User: What surface does this nanobody cover on its target, an XRE-family helix-turn-helix DNA-binding transcriptional regulator from Lachnospiraceae?

Target: MDIFEVFVDMQATGDKIKQLRKQNHYKVFDLANALGLESEQAIYKWQRGQCLPNADNLVRLSILFGCHIDDILVHNMTAGEDESPLLPLCA

Starting nanobody: QVQLVESGGGLVQPGGRLRLSCAASGFTFSDYDMQWYRQSPGTERELVAAIYDKTGDTDYGDSVKGRFTISRDNAKTTVYLEMNSLKPEDTATYYCSADDASRDYWGRGTQVTVSS

Co-folded model of the target and the binder:
Amino acid sequence: MDIFEVFVDMQATGDKIKQLRKQNHYKVFDLANALGLESEQAIYKWQRGQCLPNADNLVRLSILFGCHIDDILVHNMTAGEDESPLLPLCA
Amino acid sequence: QVQLVESGGGLVQPGGRLRLSCAASGFTFSDYDMQWYRQSPGTERELVAAIYDKTGDTDYGDSVKGRFTISRDNAKTTVYLEMNSLKPEDTATYYCSADDASRDYWGRGTQVTVSS
Repeated sequence: MDIFEVFVDMQATGDKIKQLRKQNHYKVFDLANALGLESEQAIYKWQRGQCLPNADNLVRLSILFGCHIDDILVHNMTAGEDESPLLPLCA
Repeated sequence: QVQLVESGGGLVQPGGRLRLSCAASGFTFSDYDMQWYRQSPGTERELVAAIYDKTGDTDYGDSVKGRFTISRDNAKTTVYLEMNSLKPEDTATYYCSADDASRDYWGRGTQVTVSS
């Protein structure tokens, strides 16, 4: 495996966050409060693949969901498409 | 059976107005955050507007801020999208969506076409 072919799949990660949130019975409002976020907008942005949680929030999600960060982040290997390395972050 | 049924779409001239409605049934409407999304052929769905269950706060996509208004009527189990100053770029299928702690529901969409 060439490490330069590995990147985080933002939409798949967002789908995983939604799945884990529902498995743990969080409304978006309740998860936002548990993370100390000002609004639900950040969680919805993560879920639709618009951006990733920052490192602090990834750790907090792993604790709230009772899983590892690599259970939240979904990575894909894209051997033929190298032009998606930019990963915008939000809260 | 859960249903989200959008209505109010149609053909309208640039600068025109439309009001979309989304009638919800089969679930406890007041427990859900409600959203409008839109999608044009060949593009990904994008958020148009959201109205949050607990706070009543609203959120809008950048391209529609100031022109569109989301509202909800819990007694009628209906969410609305008031669309003003419509542009050809607003042409899309508009989808109603509902989200809570367990469920995620989507309507079948209503077409909005803005053309002279």

Reply: It covers a positively charged helical stretch (Lys18, Arg21, Lys22), the loop from His25 to Lys27, and a helical surface bearing Phe29, Glu40, Gln41, Tyr44 and Arg48. Numbering is sequential along each chain, not by an antibody scheme. Every structure and outcome here comes from computation rather than experiment.

User: The first trial swaps binder Tyr32 to Ile and Ser102 to Asn. Tyr32 grazes target Lys27, and Ser102 grazes Lys22 and His25. What happens?

Reply: The pair is predicted to destabilize the complex. No reliable pose emerges, and neither swap can be blamed alone. The start remains the parent sequence, which only an improvement replaces.

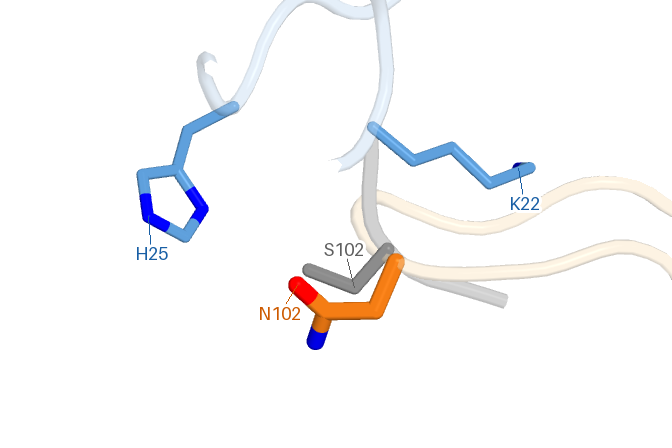
Ser102 to Asn, with the old side chain gray, the new one orange, and target Lys22 and His25 blue. Each close-up shows one of several predicted models, with close polar atoms joined by dashes; some don't hold up in repeat predictions, and the text doesn't count them.

User: Binder Asp59 hydrogen-bonds to target Gln41 and rests against it. What about Asp59 to Thr?

Reply: This is predicted to destabilize the complex. The pose is uncertain, but threonine may be unable to reproduce that bond.

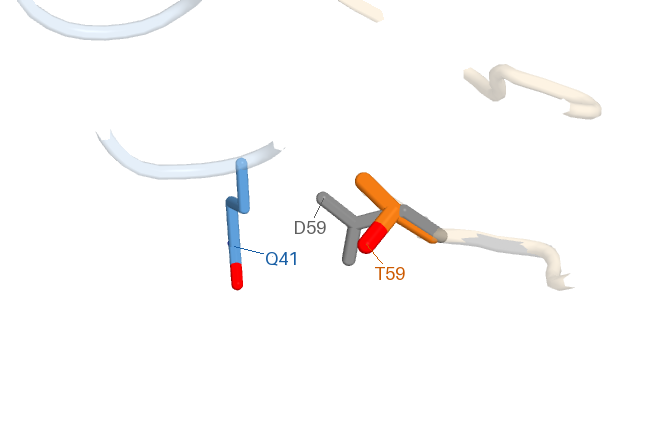
Asp59 to Thr, beside target Gln41.

User: And Asp53 to Ser, where the binder has a salt bridge to target Lys27?

Reply: The swap is predicted to stabilize the complex and enters the parent sequence. Ser53 only brushes target Glu40, while binder Asp59 gains a salt bridge to Arg48. Removing a negative charge near Glu40 may outweigh the lost bridge.

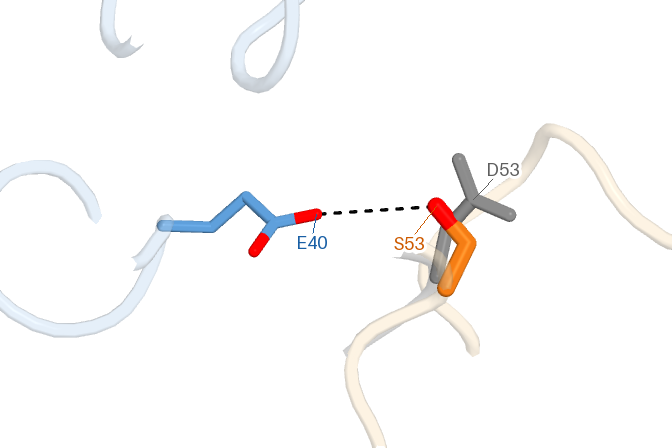
Asp53 to Ser, beside target Glu40.

User: In CDR3, Ala101 nestles against target His25, Tyr26 and Lys27. How does Ala101 to Ser fare?

Reply: It is predicted to destabilize the complex severely. Without a dependable pose, the contacts cannot say why.

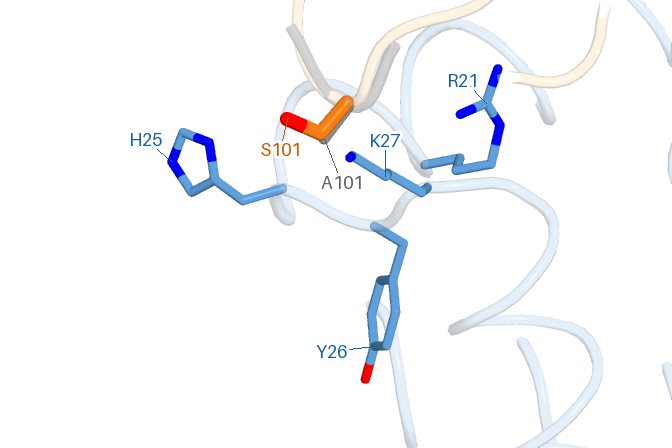
Ala101 to Ser, with target Arg21, His25, Tyr26 and Lys27.

User: Tyr52 in CDR2 lies against target Glu40, Gln41 and Tyr44. What does Tyr52 to Ala do?

Reply: Removing the ring is predicted to destabilize the complex. The binder shifts, Ala52 meets target Phe29, and binder Asp33 loses its hold on Tyr44. The ring probably helps seat the nanobody.

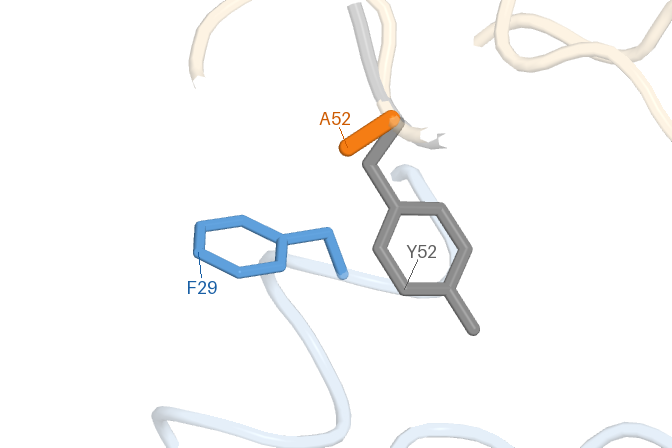
Tyr52 to Ala, with target Phe29.

User: What about binder Lys54 to Ala? The lysine leans on target Phe29.

Reply: Predicted stability is about the same, so lysine stays. Alanine still touches Phe29, suggesting that this contact needs no long, positive side chain.

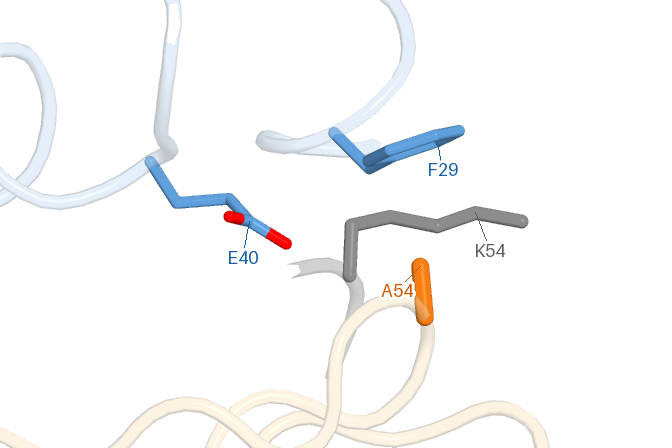
Lys54 to Ala, with target Phe29 and Glu40.

User: Binder Thr55 touches target Ser39. What comes of Thr55 to Ser?

Reply: Serine is predicted to stabilize the complex and is carried forward. It hydrogen-bonds to target Ser39 and Glu40, with a backbone bond to Glu40 too. Shedding the methyl group may let the hydroxyl approach more closely.

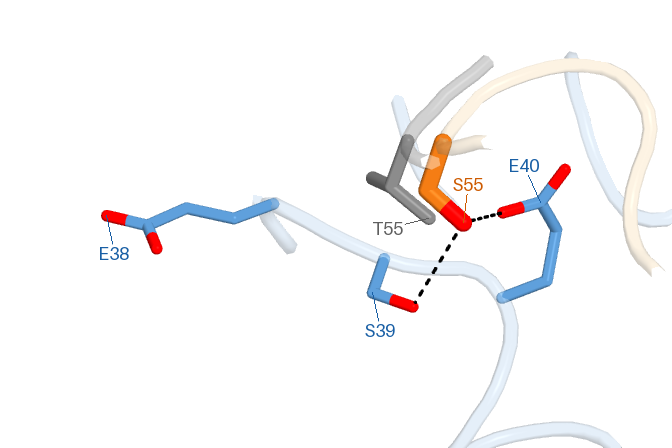
Thr55 to Ser, with target Glu38, Ser39 and Glu40.

User: Binder Asp59 still bonds to target Gln41. How about Asp59 to Gln?

Reply: That is predicted to destabilize the complex greatly. Gln59 bonds to target Arg48 instead, and binder Tyr52 loses its own bond to that arginine. Together with the threonine trial, this suggests that aspartate's length and charge suit the site.

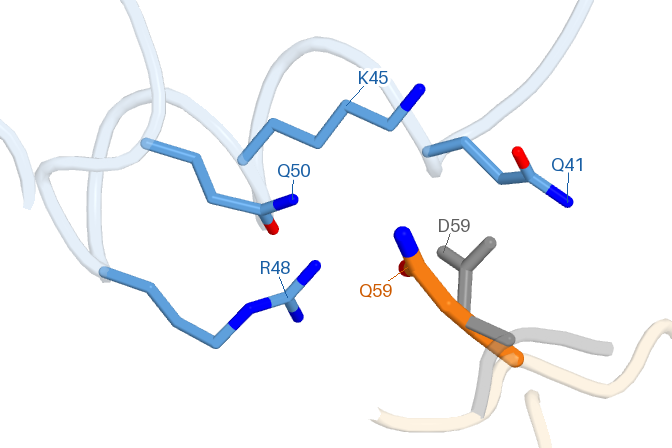
Asp59 to Gln, with target Gln41, Lys45, Arg48 and Gln50.

User: Asp104 in CDR3 forms salt bridges with target Lys18 and Lys22. What does Asp104 to Ser bring?

Reply: It is predicted to destabilize the complex sharply, leaving no trustworthy pose. A neutral hydroxyl probably cannot replace a carboxylate against these lysines.

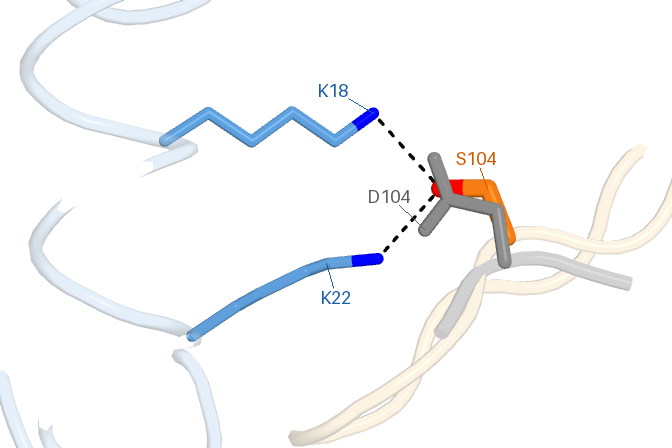
Asp104 to Ser, with target Lys18 and Lys22.

User: And binder Asp100 to Glu? The aspartate has a backbone hydrogen bond with target Lys22.

Reply: The longer acid is predicted to destabilize the complex. That bond survives and binder Ser102 gains one to target His25, but binder Asp31 loses its backbone bond with Lys27. The extra length may disturb the neighboring fit.

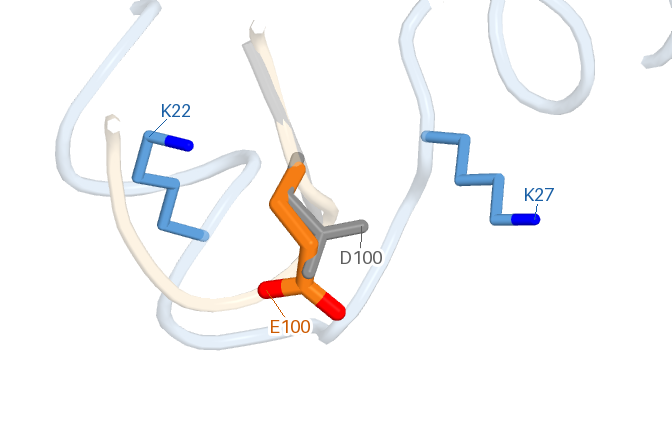
Asp100 to Glu, with target Lys22 and Lys27.

User: Another trial pairs binder Lys54 to Glu with Arg103 to Ser. Lys54 now contacts target Phe29, Ala32, Asn33 and Glu40, while Arg103 has a backbone bond with Lys22. What results?

Reply: Together they are predicted to stabilize the complex, and both join the parent sequence. Glu54 forms a salt bridge with target Lys27 and still touches Phe29, while Ser103 keeps the backbone bond. Less positive charge plausibly suits this lysine-rich surface, though neither swap earns the credit alone.

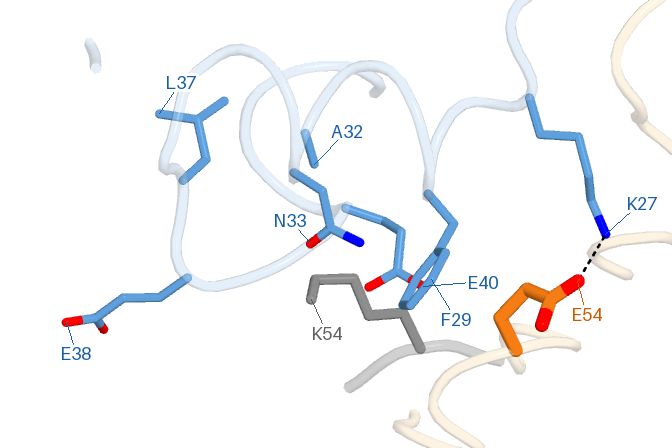
Lys54 to Glu, with target residues including Lys27, Phe29 and Glu40.

User: Binder Ala101 still sits against target His25, Tyr26 and Lys27. What does Ala101 to Ser do in this parent sequence?

Reply: This time predicted stability hardly changes, and alanine stays. Serine keeps the same contacts, so its effect apparently depends on the surrounding sequence.

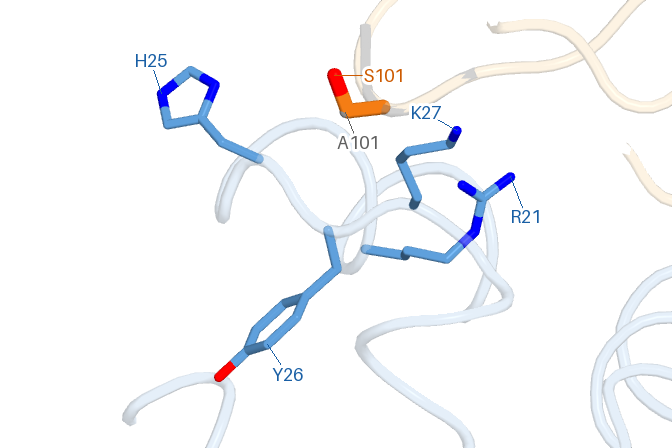
Ala101 to Ser, beside target Arg21, His25, Tyr26 and Lys27.

User: What about Asp31 to Glu with Asp33 to Asn, in CDR1? Asp31 has a backbone bond with target Lys27. Asp33 bonds to and rests on target Tyr44, near the like-charged Glu40.

Reply: These swaps are predicted to destabilize the complex strongly. Asn33 bonds to both Glu40 and Tyr44, but Glu31 scarcely reaches Lys27, and binder Ser55 loses its bond to Glu40. Those losses may outweigh any relief of repulsion, though the swaps' effects cannot be separated.

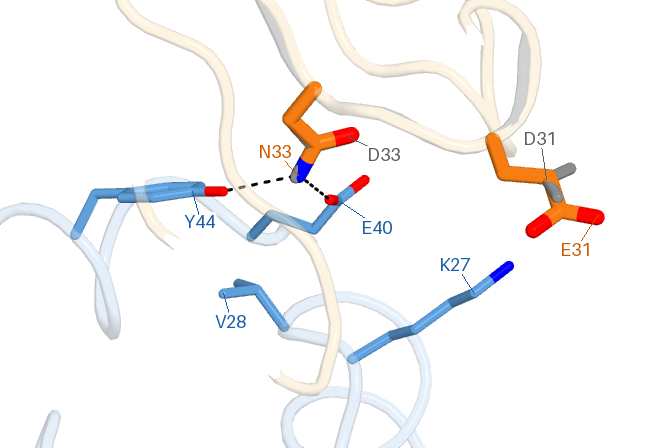
Asp31 to Glu and Asp33 to Asn, with target Lys27, Val28, Glu40 and Tyr44.

User: Binder Tyr52 now presses against target Glu40 and Tyr44. How does Tyr52 to Phe compare?

Reply: The complex is predicted to be about as stable, so tyrosine remains. Phe52 keeps those contacts and adds target Gln41. Given the alanine result, the ring seems to matter more than the hydroxyl.

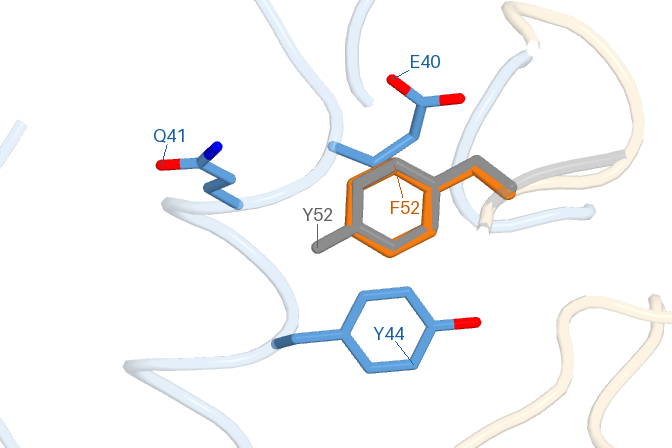
Tyr52 to Phe, with target Glu40, Gln41 and Tyr44.

User: And binder Ser103 to Gln, at the backbone bond with target Lys22?

Reply: No real change is predicted, and serine stays. The bond persists, as it does with arginine, presumably because it depends little on the side chain.

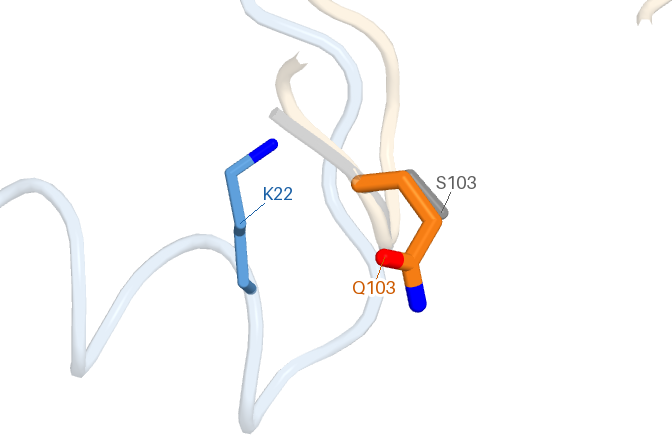
Ser103 to Gln, beside target Lys22.

User: What if binder Asp33 to Thr accompanies Ser55 to Ala? Asp33 hydrogen-bonds to target Tyr44, and Ser55 to target Glu40.

Reply: The combination is predicted to destabilize the complex greatly. Thr33 bonds to Glu40 and merely touches Tyr44, Ala55 has no lasting contact, and binder Glu54 loses its salt bridge. The lost polar contacts are a likely cause, and either swap could be responsible.

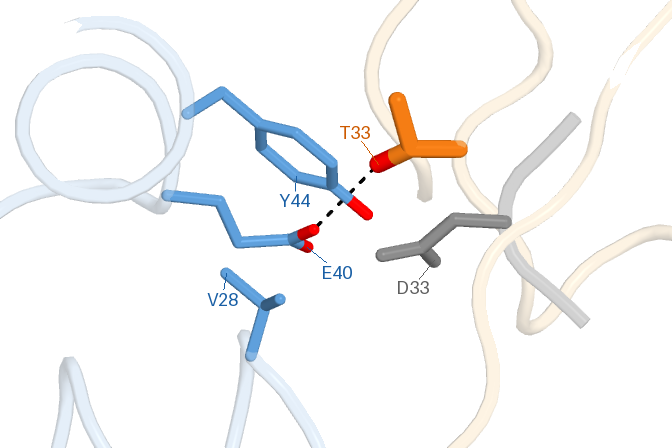
Asp33 to Thr, with target Val28, Glu40 and Tyr44.

User: How about Ala101 to Val, where the binder meets target His25, Tyr26 and Lys27?

Reply: Valine is predicted to destabilize the complex severely. It keeps His25 and Tyr26 but loses Lys27, so a branched side chain may be too bulky for this loop.

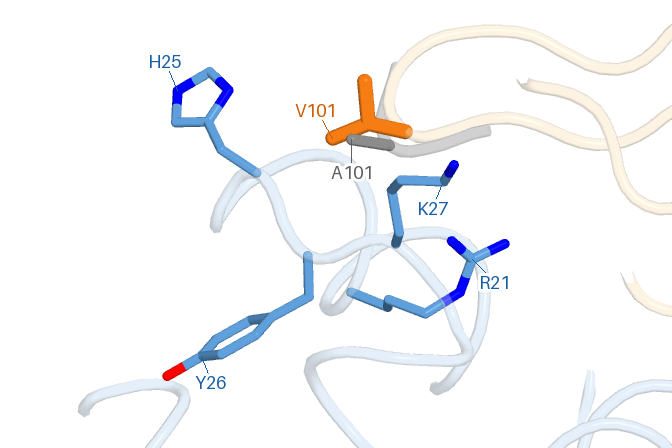
Ala101 to Val, with target Arg21, His25, Tyr26 and Lys27.

User: Binder Glu54 pairs with target Lys27 and touches Phe29. What follows from Glu54 to Tyr?

Reply: This swap is predicted to destabilize the complex. Tyr54 lies against target Phe29 and Glu40, with a backbone bond to the latter, but these contacts apparently do not repay the lost salt bridge.

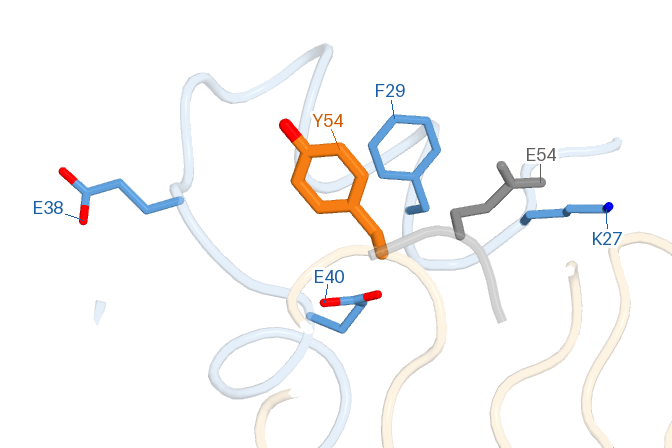
Glu54 to Tyr, with target Lys27, Phe29, Glu38 and Glu40.

User: And binder Asp33 to Trp, replacing the aspartate bonded to target Tyr44 near Glu40?

Reply: Tryptophan is predicted to destabilize the complex strongly. No convincing pose appears, perhaps because the large ring cannot fit where a short polar group sits.

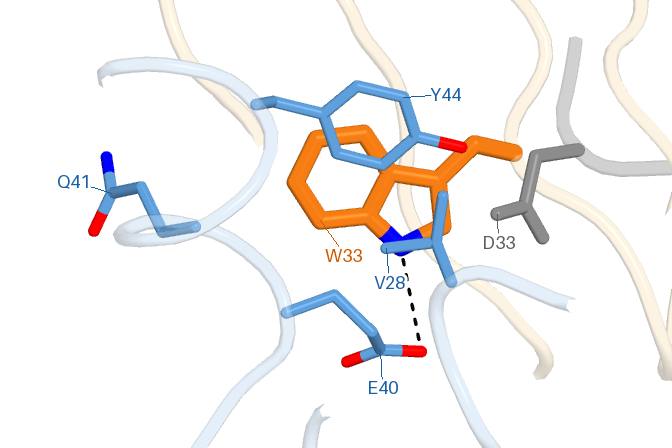
Asp33 to Trp, with target Val28, Glu40, Gln41 and Tyr44.

User: Which design comes out best overall?

Reply: The one carrying Asp53 to Ser, Lys54 to Glu, Thr55 to Ser and Arg103 to Ser. Its complex is predicted to be far more stable than the starting one, with a confidently modelled interface.

Final nanobody: QVQLVESGGGLVQPGGRLRLSCAASGFTFSDYDMQWYRQSPGTERELVAAIYSESGDTDYGDSVKGRFTISRDNAKTTVYLEMNSLKPEDTATYYCSADDASSDYWGRGTQVTVSS

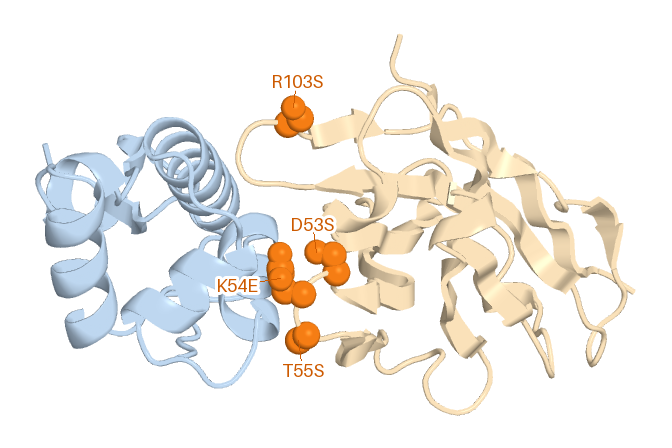
The whole final complex, with the target pale blue, the binder pale orange and the changed side chains as orange spheres.

User: What does this target want from a binder?

Reply: The predictions favor acids facing its positive residues: binder Asp99 against target Arg21 and Lys22, Asp104 against Lys18, and Glu54 against Lys27, although no trial tests Asp99. Around target Tyr44 and Gln41, they favor an aromatic ring at binder position 52 and short, hydrogen-bonding aspartates at 33 and 59. Near target Glu40, they favor serines at binder positions 53 and 55. Position 101 does best small, with alanine the safer choice, while 103 accepts serine or glutamine.

They disfavor bulk at binder positions 33 and 101, longer side chains at 59 and 100, and losing the ring at 52 or the charge at 104.